A cysteine, set between a phenylalanine and a leucine on a largely hydrophobic stretch of helix, marks the binding site on this bacterial ABC transporter ATP-binding protein. The binder is an 85-residue minibinder that meets the site with two helices and the long loop between them. All structures and outcomes here are computed rather than measured, each effect reflecting how a prediction model rates the interface.

Target sequence: MEPVLKLKDICKEYRRGGAPFFAVDHASLEVEPGGYVNIIGRSGSGKSTLLNIAAGMLPPTSGVAELGGVSLTGKDDAELSRIRNDGIGFIPQGVSALPALTVLENVMLPFCLYPHDGDGEGYARLLLDRFGVADLADAWPGELSGGELRRVLIARALINRPQIVIADEPTSDLDVRSTRDVMEAFAKLNADGTTLLIVSHDLDALKYGKRVYTMSEGRLAEGNRLAL

Starting binder: MKEIKNLEKLQEKVKEELEKVIIFKGPGFKPPKKEEPSPRQKRILKKLVDYLLEELEGVSIDEVLEDYPEDFDEDFLDFLRMLKE

In silico complex, binder last:
């Protein structure tokens, strides 16, 4: 069985005060079709750097990244941009909704950036209904609660029917009820076959995943290595 | 209207903000030339670009095209022209 996402010996090197350091140090990870992988770790451990490499948004210094068997390594930026648009639903850390667009328009935005077949608006409305926010389609992002907004961003990540959804701390700054609602939405997506890779520092997120990796000082290890 | 002092950087900054919205990564964005977006898709893209231009330098698409065309690369200007159609 081929993984949807494959990372092999990923390194990301930066310089600090003229000296090299690895933000990511020989990290390897595979996510199978229908998988639900959590990466946990402390702030500064390299989680977001690794996630951005996995999402094709940041080139690694060395190593190989593949999506659906297609190498992301060595592609030019135009090829990567199309691969990301078609194959990856990305939910960045923080608020990424555009205040000048309605909820519906925010969900449709990735569909608008490249040619896609089908009824983008109809599917966007279906996704909003799926996440319990259909009645907010014409609202502006500033009128939504943080939890409602996060469900809108999940819908946006799904608009192009990606091979994988990748989320960077998708419940940060949410209260307990909103956090549970967002995590239950991910669990339902995964139960329906959606492949997930989620970075979180919230150990309660581990209730919903199938596999966990711990990132520490740029290195990735299988299992929960933060339970002390 | 504010004087645009860093017009070359404005183009790059619009690309950077587009990347933050989950859409693009770096200089790899290329407007579609072969298949034209639907009128609704164009309106959504235009709203995005209008928002970014206003936030960064307080300018409109029309002002970029009419008053500052020499400060932007032709691919970006073609993209803006497509959005006005």

Each candidate makes a substitution in the reference, meaning the best design so far, and is compared with it. The starting binder is the first reference.

What does I44S do in the binder's second helix?

Prediction: The candidate is less likely to bind, by the model. I44 rests against target E105, M108 and C112, and with serine there the model cannot place the binder reliably. A small polar side chain probably leaves this mostly nonpolar patch poorly covered.

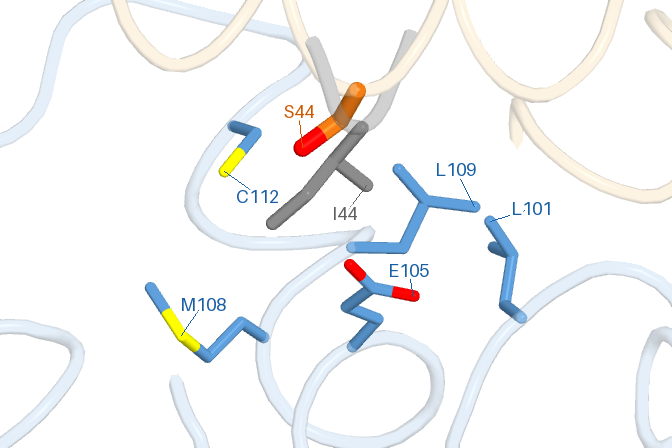
I44S near target L101, E105, M108, L109 and C112, with the old side chain gray, the new one orange and target residues blue. The close-ups each come from a single predicted structure, whose polar contacts are dashed; only those that persist from model to model count as bonds in the text.

How does K25Y, in the binder's loop, compare?

Prediction: Computed binding is essentially unchanged. Lysine hydrogen-bonds to the backbone of target M57 and lies against R84, whereas tyrosine only grazes target L113. The binder shifts: its P27 backbone bonds to target R84 and its F29 meets target L113 and Y114, while its L45 leaves L113. These gains and losses may cancel.

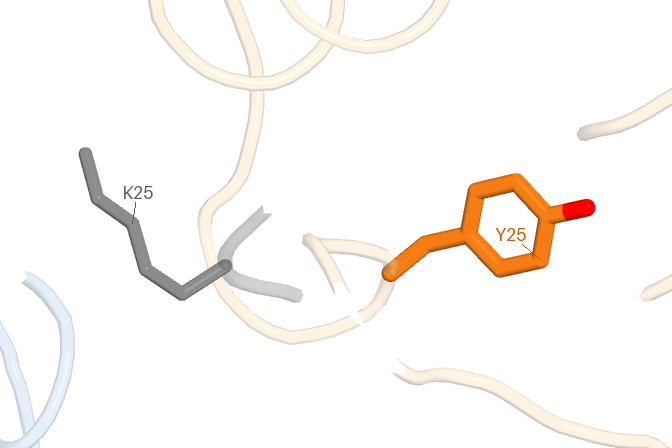
K25Y, with the old binder laid onto the new pose and no target residue near enough to draw.

What happens with I44L, which exchanges isoleucine for its isomer?

Prediction: Modelled binding is reduced. The fit against target E105, M108 and C112 gives way to an uncertain placement of the binder. Leucine is as large and about as hydrophobic as isoleucine but branches farther from the backbone, so shape seems to matter here.

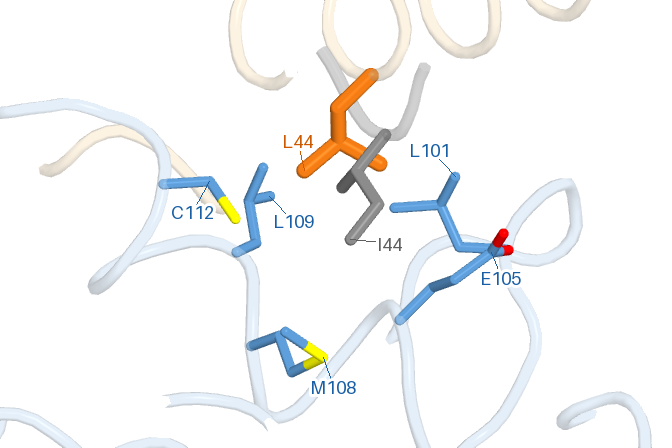
I44L beside target L101, E105, M108, L109 and C112.

What about I22V in the binder's first helix?

Prediction: The model finds this candidate about as likely to bind as the reference. Isoleucine touches target F90; valine instead sits against target L109, P110 and L113, and the backbone of binder V21 gains a hydrogen bond to target R156. One hydrophobic arrangement appears to stand in for another.

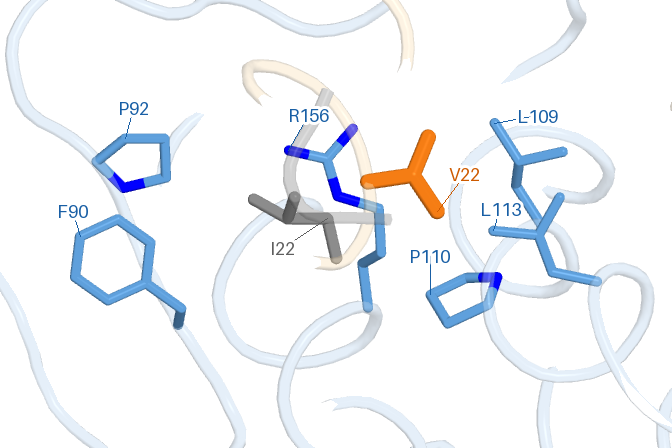
I22V among target F90, P92, L109, P110, L113 and R156.

How does the binder's loop respond to P27Y?

Prediction: Expected binding stays about level. Proline lies against target D77, while tyrosine finds no lasting partner. The pose moves, and binder Q41 gains a hydrogen bond to the backbone of target F111, which may offset the loss.

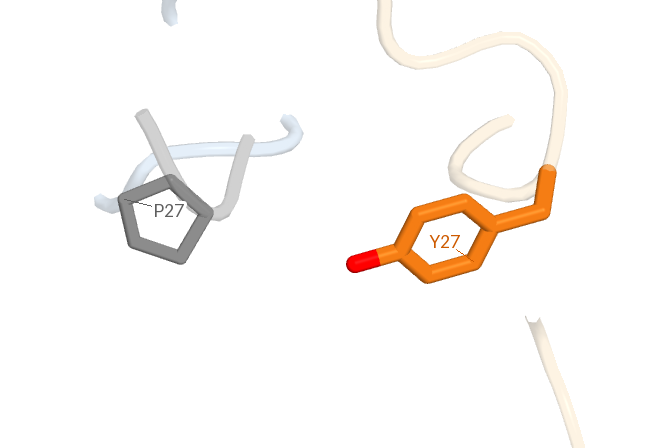
P27Y, with the old binder superimposed on the new pose and no target residue within drawing range.

What follows from L45K in the binder's second helix?

Prediction: Binding is reduced in the model. Leucine contacts target C112 and L113, and the lysine variant has no dependable bound arrangement. A charged group is probably costly beside these nonpolar side chains, which cannot replace the water it would shed.

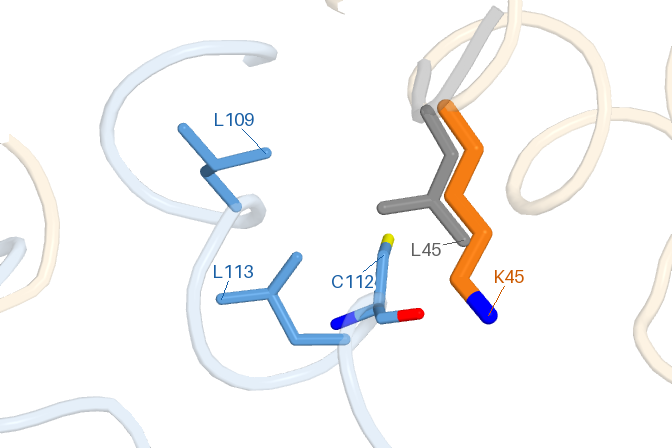
L45K next to target L109, C112 and L113.

Farther along that helix, what is the effect of Y51V?

Prediction: By the model, binding becomes less likely. The tyrosine lies across L98, P99 and A100 in a target loop; with valine, the complex is no longer well defined. Valine is hydrophobic, but presumably too short to cover the surface that the ring spans.

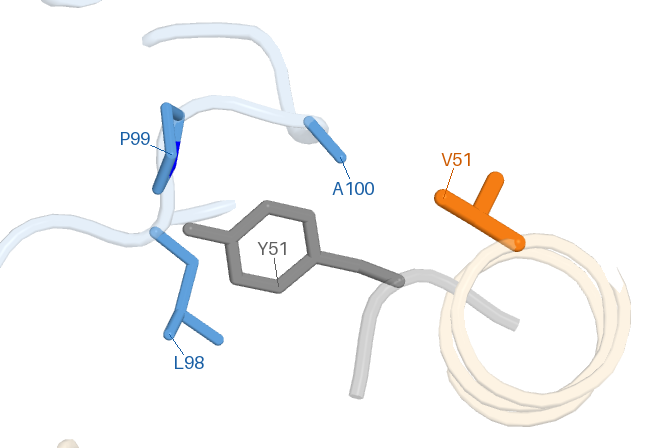
Y51V at target L98, P99 and A100.

What does P37Y do, late in the binder's loop?

Prediction: Computed binding is improved, and this candidate becomes the reference. Proline has no persistent contact, whereas tyrosine hydrogen-bonds to the backbone of target L113 and nestles against L113, Y114 and P115. The pose also shifts, bringing binder F29 onto target L113 and Y114, and binder P32 onto Y114. The loop seems to gain a hold around the end of the target helix.

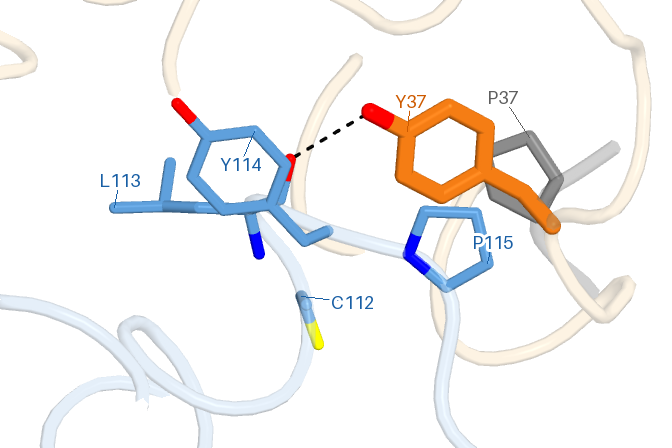
P37Y alongside target C112, L113, Y114 and P115.

With Y37 carried forward, how does K47I in the binder's second helix fare?

Prediction: The substitution reduces modelled binding. Lysine lies along target L101 and E105 and forms a salt bridge with the glutamate. With isoleucine, the model settles on no clear pose. The position probably uses both parts of lysine, the hydrocarbon stem for packing and the charged tip for pairing.

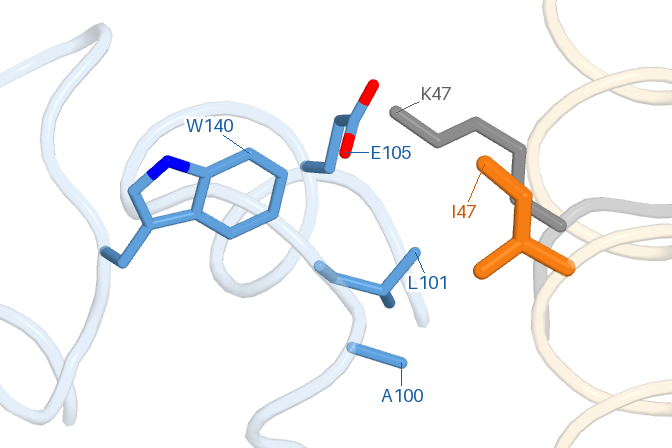
K47I near target A100, L101, E105 and W140.

What happens when the binder takes I44E?

Prediction: Expected binding is reduced. Isoleucine's packing against target E105, M108 and C112 is replaced by no trustworthy arrangement. Glutamate would bring a negative charge near E105, but uncharged serine and leucine also fall short, so the common cause is likely the loss of isoleucine's particular fit.

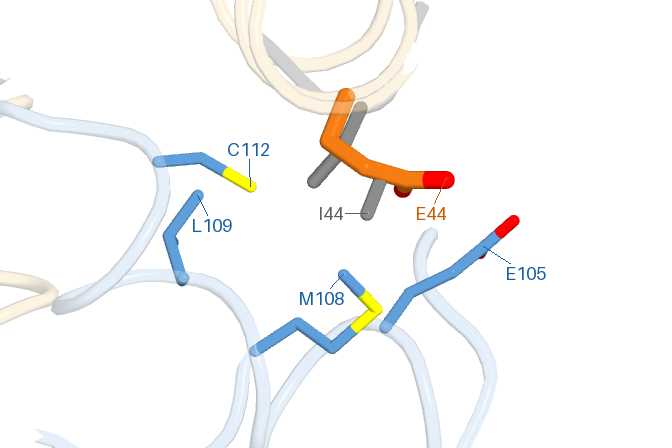
I44E facing target E105, M108, L109 and C112.

How does I23W, at the start of the binder's loop, compare?

Prediction: There is little change in computed binding. In the current reference, I23 only brushes target F90. Tryptophan reaches target M57 and R84, yet the added contact brings no clear benefit, and the contacts alone do not say why.

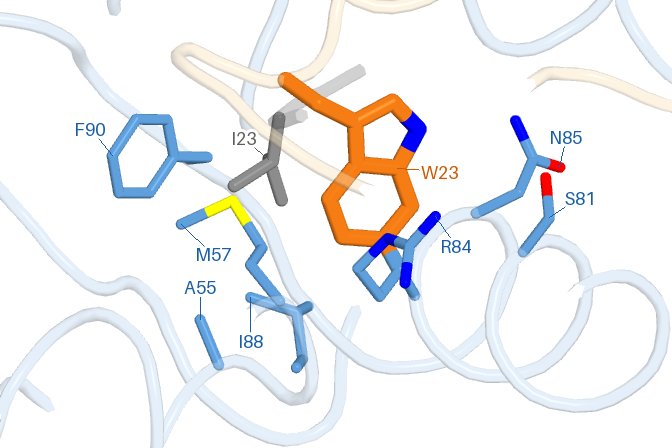
I23W amid target A55, M57, S81, R84, N85, I88 and F90.

And I23R at the same position?

Prediction: Modelled binding is about unchanged. Arginine lies against target M57, F90 and P92, where isoleucine merely skims F90, and binder I22 picks up target P110. Its long stem can pack on nonpolar groups, but filling this space does not appear to help.

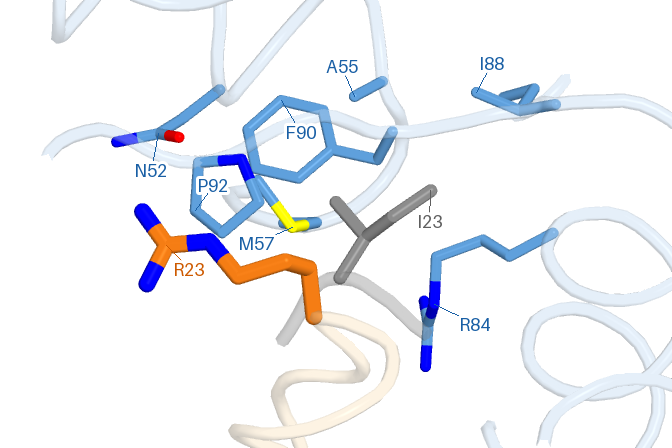
I23R amid target N52, A55, M57, R84, I88, F90 and P92.

What does I22M do in the binder's first helix?

Prediction: The candidate is roughly as likely to bind as the reference, by the model. Isoleucine now rests on target L113, and methionine does the same. In this pose, either hydrophobic side chain seems adequate.

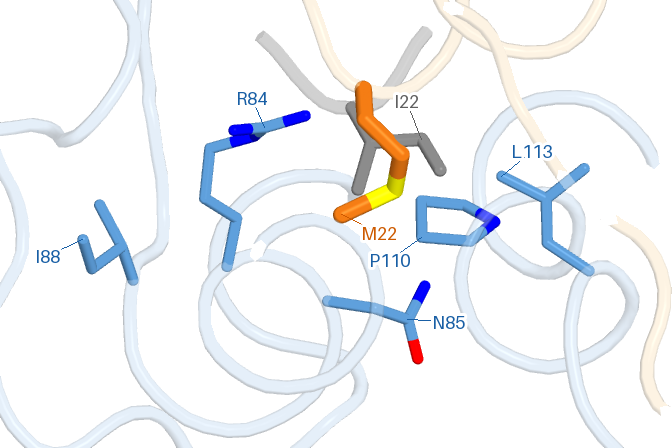
I22M with target R84, N85, I88, P110 and L113.

What comes of Y37K in the binder's loop?

Prediction: Expected binding is nearly unchanged, and the reference keeps Y37. Lysine gives up tyrosine's contacts with target L113, Y114 and P115 and hydrogen-bonds to the backbone of target C112 instead. Binder Q41 loses its bonds to target F111 and Y114, and binder R40 nears the like-charged target R125, while binder P32 and I44 gain packing. The ring thus seems dispensable; what counts may be a bond to the target backbone, or simply replacing proline.

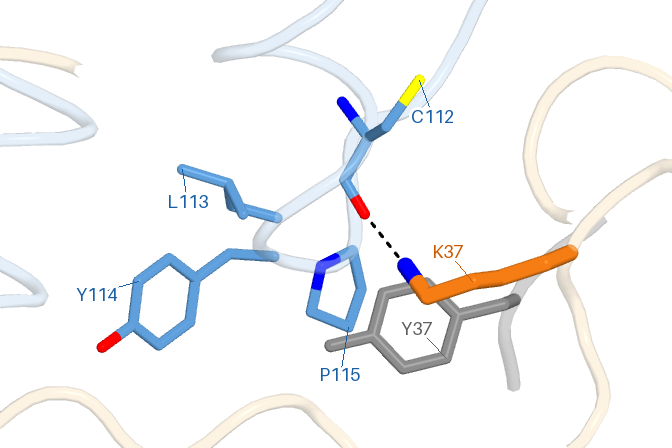
Y37K beside target C112, L113, Y114 and P115.

How does the binder fare with I23G?

Prediction: Computed binding is greatly improved, making this the new reference. Isoleucine grazes target F90, and glycine makes only faint contact with target M57, F90, P92 and R156. The gains lie nearby: binder L18 meets target L113, binder I22 meets target P110, and the backbone of binder V21 bonds to target R156. Meanwhile, binder Q41 loses its bond to target Y114, and binder L48 leaves target L109.

Glycine may allow a closer approach, or a backbone turn that other residues resist. That remains an inference, since two of these new contacts also appear in earlier candidates without benefit.

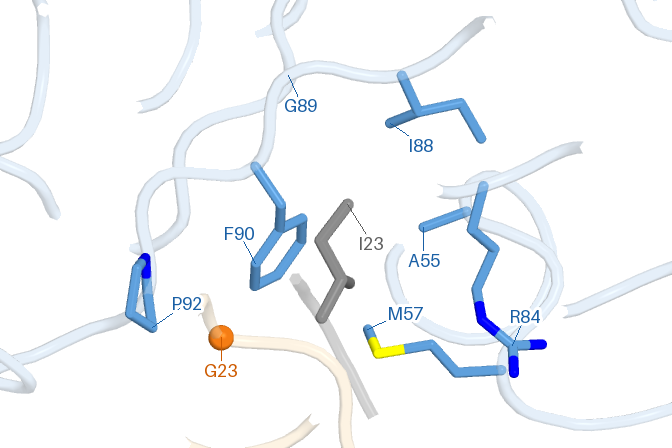
I23G near target A55, M57, R84, I88, G89, F90 and P92.

What does I22M do now that the binder carries G23 and Y37?

Prediction: This time, modelled binding is reduced. Isoleucine here fits against target L109, P110 and R156; methionine keeps P110 but trades the others for L113. Binder V21 gains target L109, and binder K30 loses target D77. A substitution that is neutral in one reference can be costly in another, here perhaps because I22 is more snugly seated.

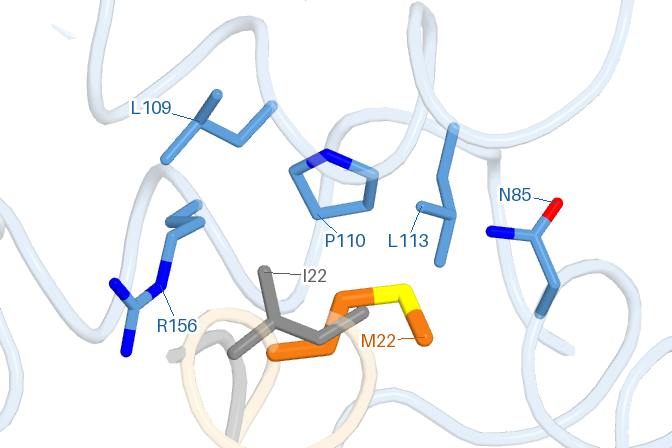
I22M among target N85, L109, P110, L113 and R156.

What is the effect of G23Y in the binder's loop?

Prediction: The model makes this candidate far less likely to bind. In place of glycine's light touches, tyrosine presses on target R84 and F90. Binder F24 loses target R84 and I88, and binder E19 loses its packing on target S81, although binder I22 and L48 each gain a contact. The ring may displace its neighbors. With isoleucine, tryptophan and arginine also trailing glycine, a large side chain here looks like an obstacle.

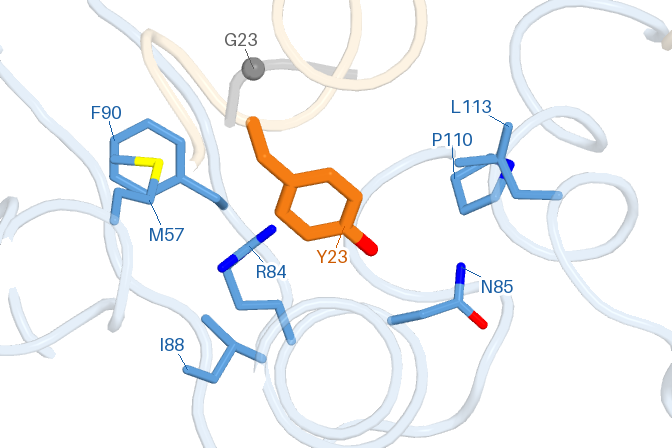
G23Y with target M57, R84, N85, I88, F90, P110 and L113.

What happens with L48A in the binder's second helix?

Prediction: Expected binding is improved, and the substitution is kept. Leucine leans on target L98, while alanine lightly touches target L98, L101 and L109. Binder V21 gains a backbone hydrogen bond to target S96 and packing on A97, and binder Q41 bonds to the backbone of target Y114 instead of H116. Packing of binder E19 on target S81 and of binder P32 on target P115 is lost. Alanine suits a helix, and its small size may let neighboring residues settle closer.

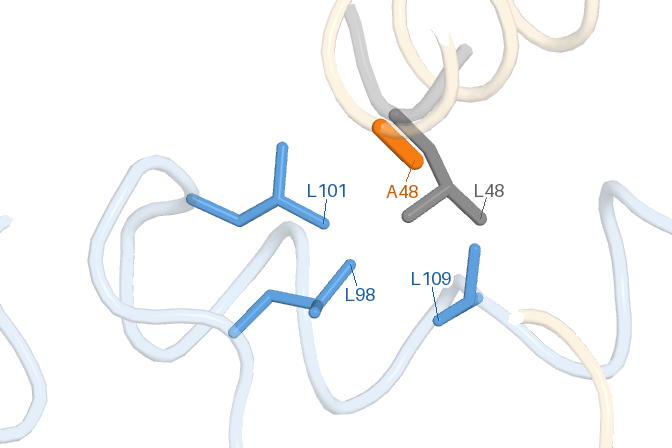
L48A facing target L98, L101 and L109.

Which design ranks highest overall?

It is P37Y+I23G+L48A, whose predicted binding is greatly improved over the start and whose interface is modelled with confidence.

Final binder: MKEIKNLEKLQEKVKEELEKVIGFKGPGFKPPKKEEYSPRQKRILKKAVDYLLEELEGVSIDEVLEDYPEDFDEDFLDFLRMLKE

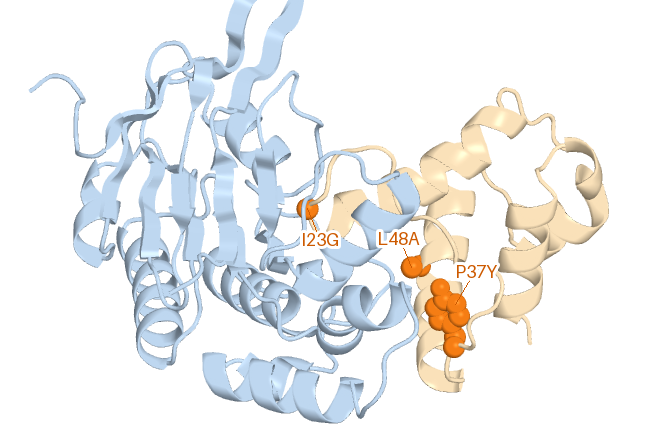
The whole final complex, with the target pale blue, the binder pale orange and the substitutions P37Y+I23G+L48A as orange spheres.

What does this target want from a binder?

On the binder's second helix, the predictions favor isoleucine at 44 against target E105, M108 and C112, lysine at 47 to pair with target E105, and a broad ring at 51 over target L98, P99 and A100. Binder R40 adds a salt bridge to target E121, and binder Q41 bonds to the target backbone, though neither is varied here.

In the first helix and loop, they favor a hydrophobic residue at 22, with isoleucine ahead of methionine once glycine occupies 23. Position 37 does well with tyrosine or lysine, both able to bond to the backbone at the end of the target helix. Untested supporting contacts include binder F24 on target M57, R84, I88 and F90, binder F29 on target L113 and Y114, and salt bridges from binder E19 and E35 to target R84 and R82, respectively.

The predictions disfavor reshaping binder position 44, putting lysine at 45, exchanging the lysine at 47 for isoleucine, or shrinking 51. They also disfavor bulk at 23 and 48, where glycine and alanine appear to leave room for the rest of the interface to fit.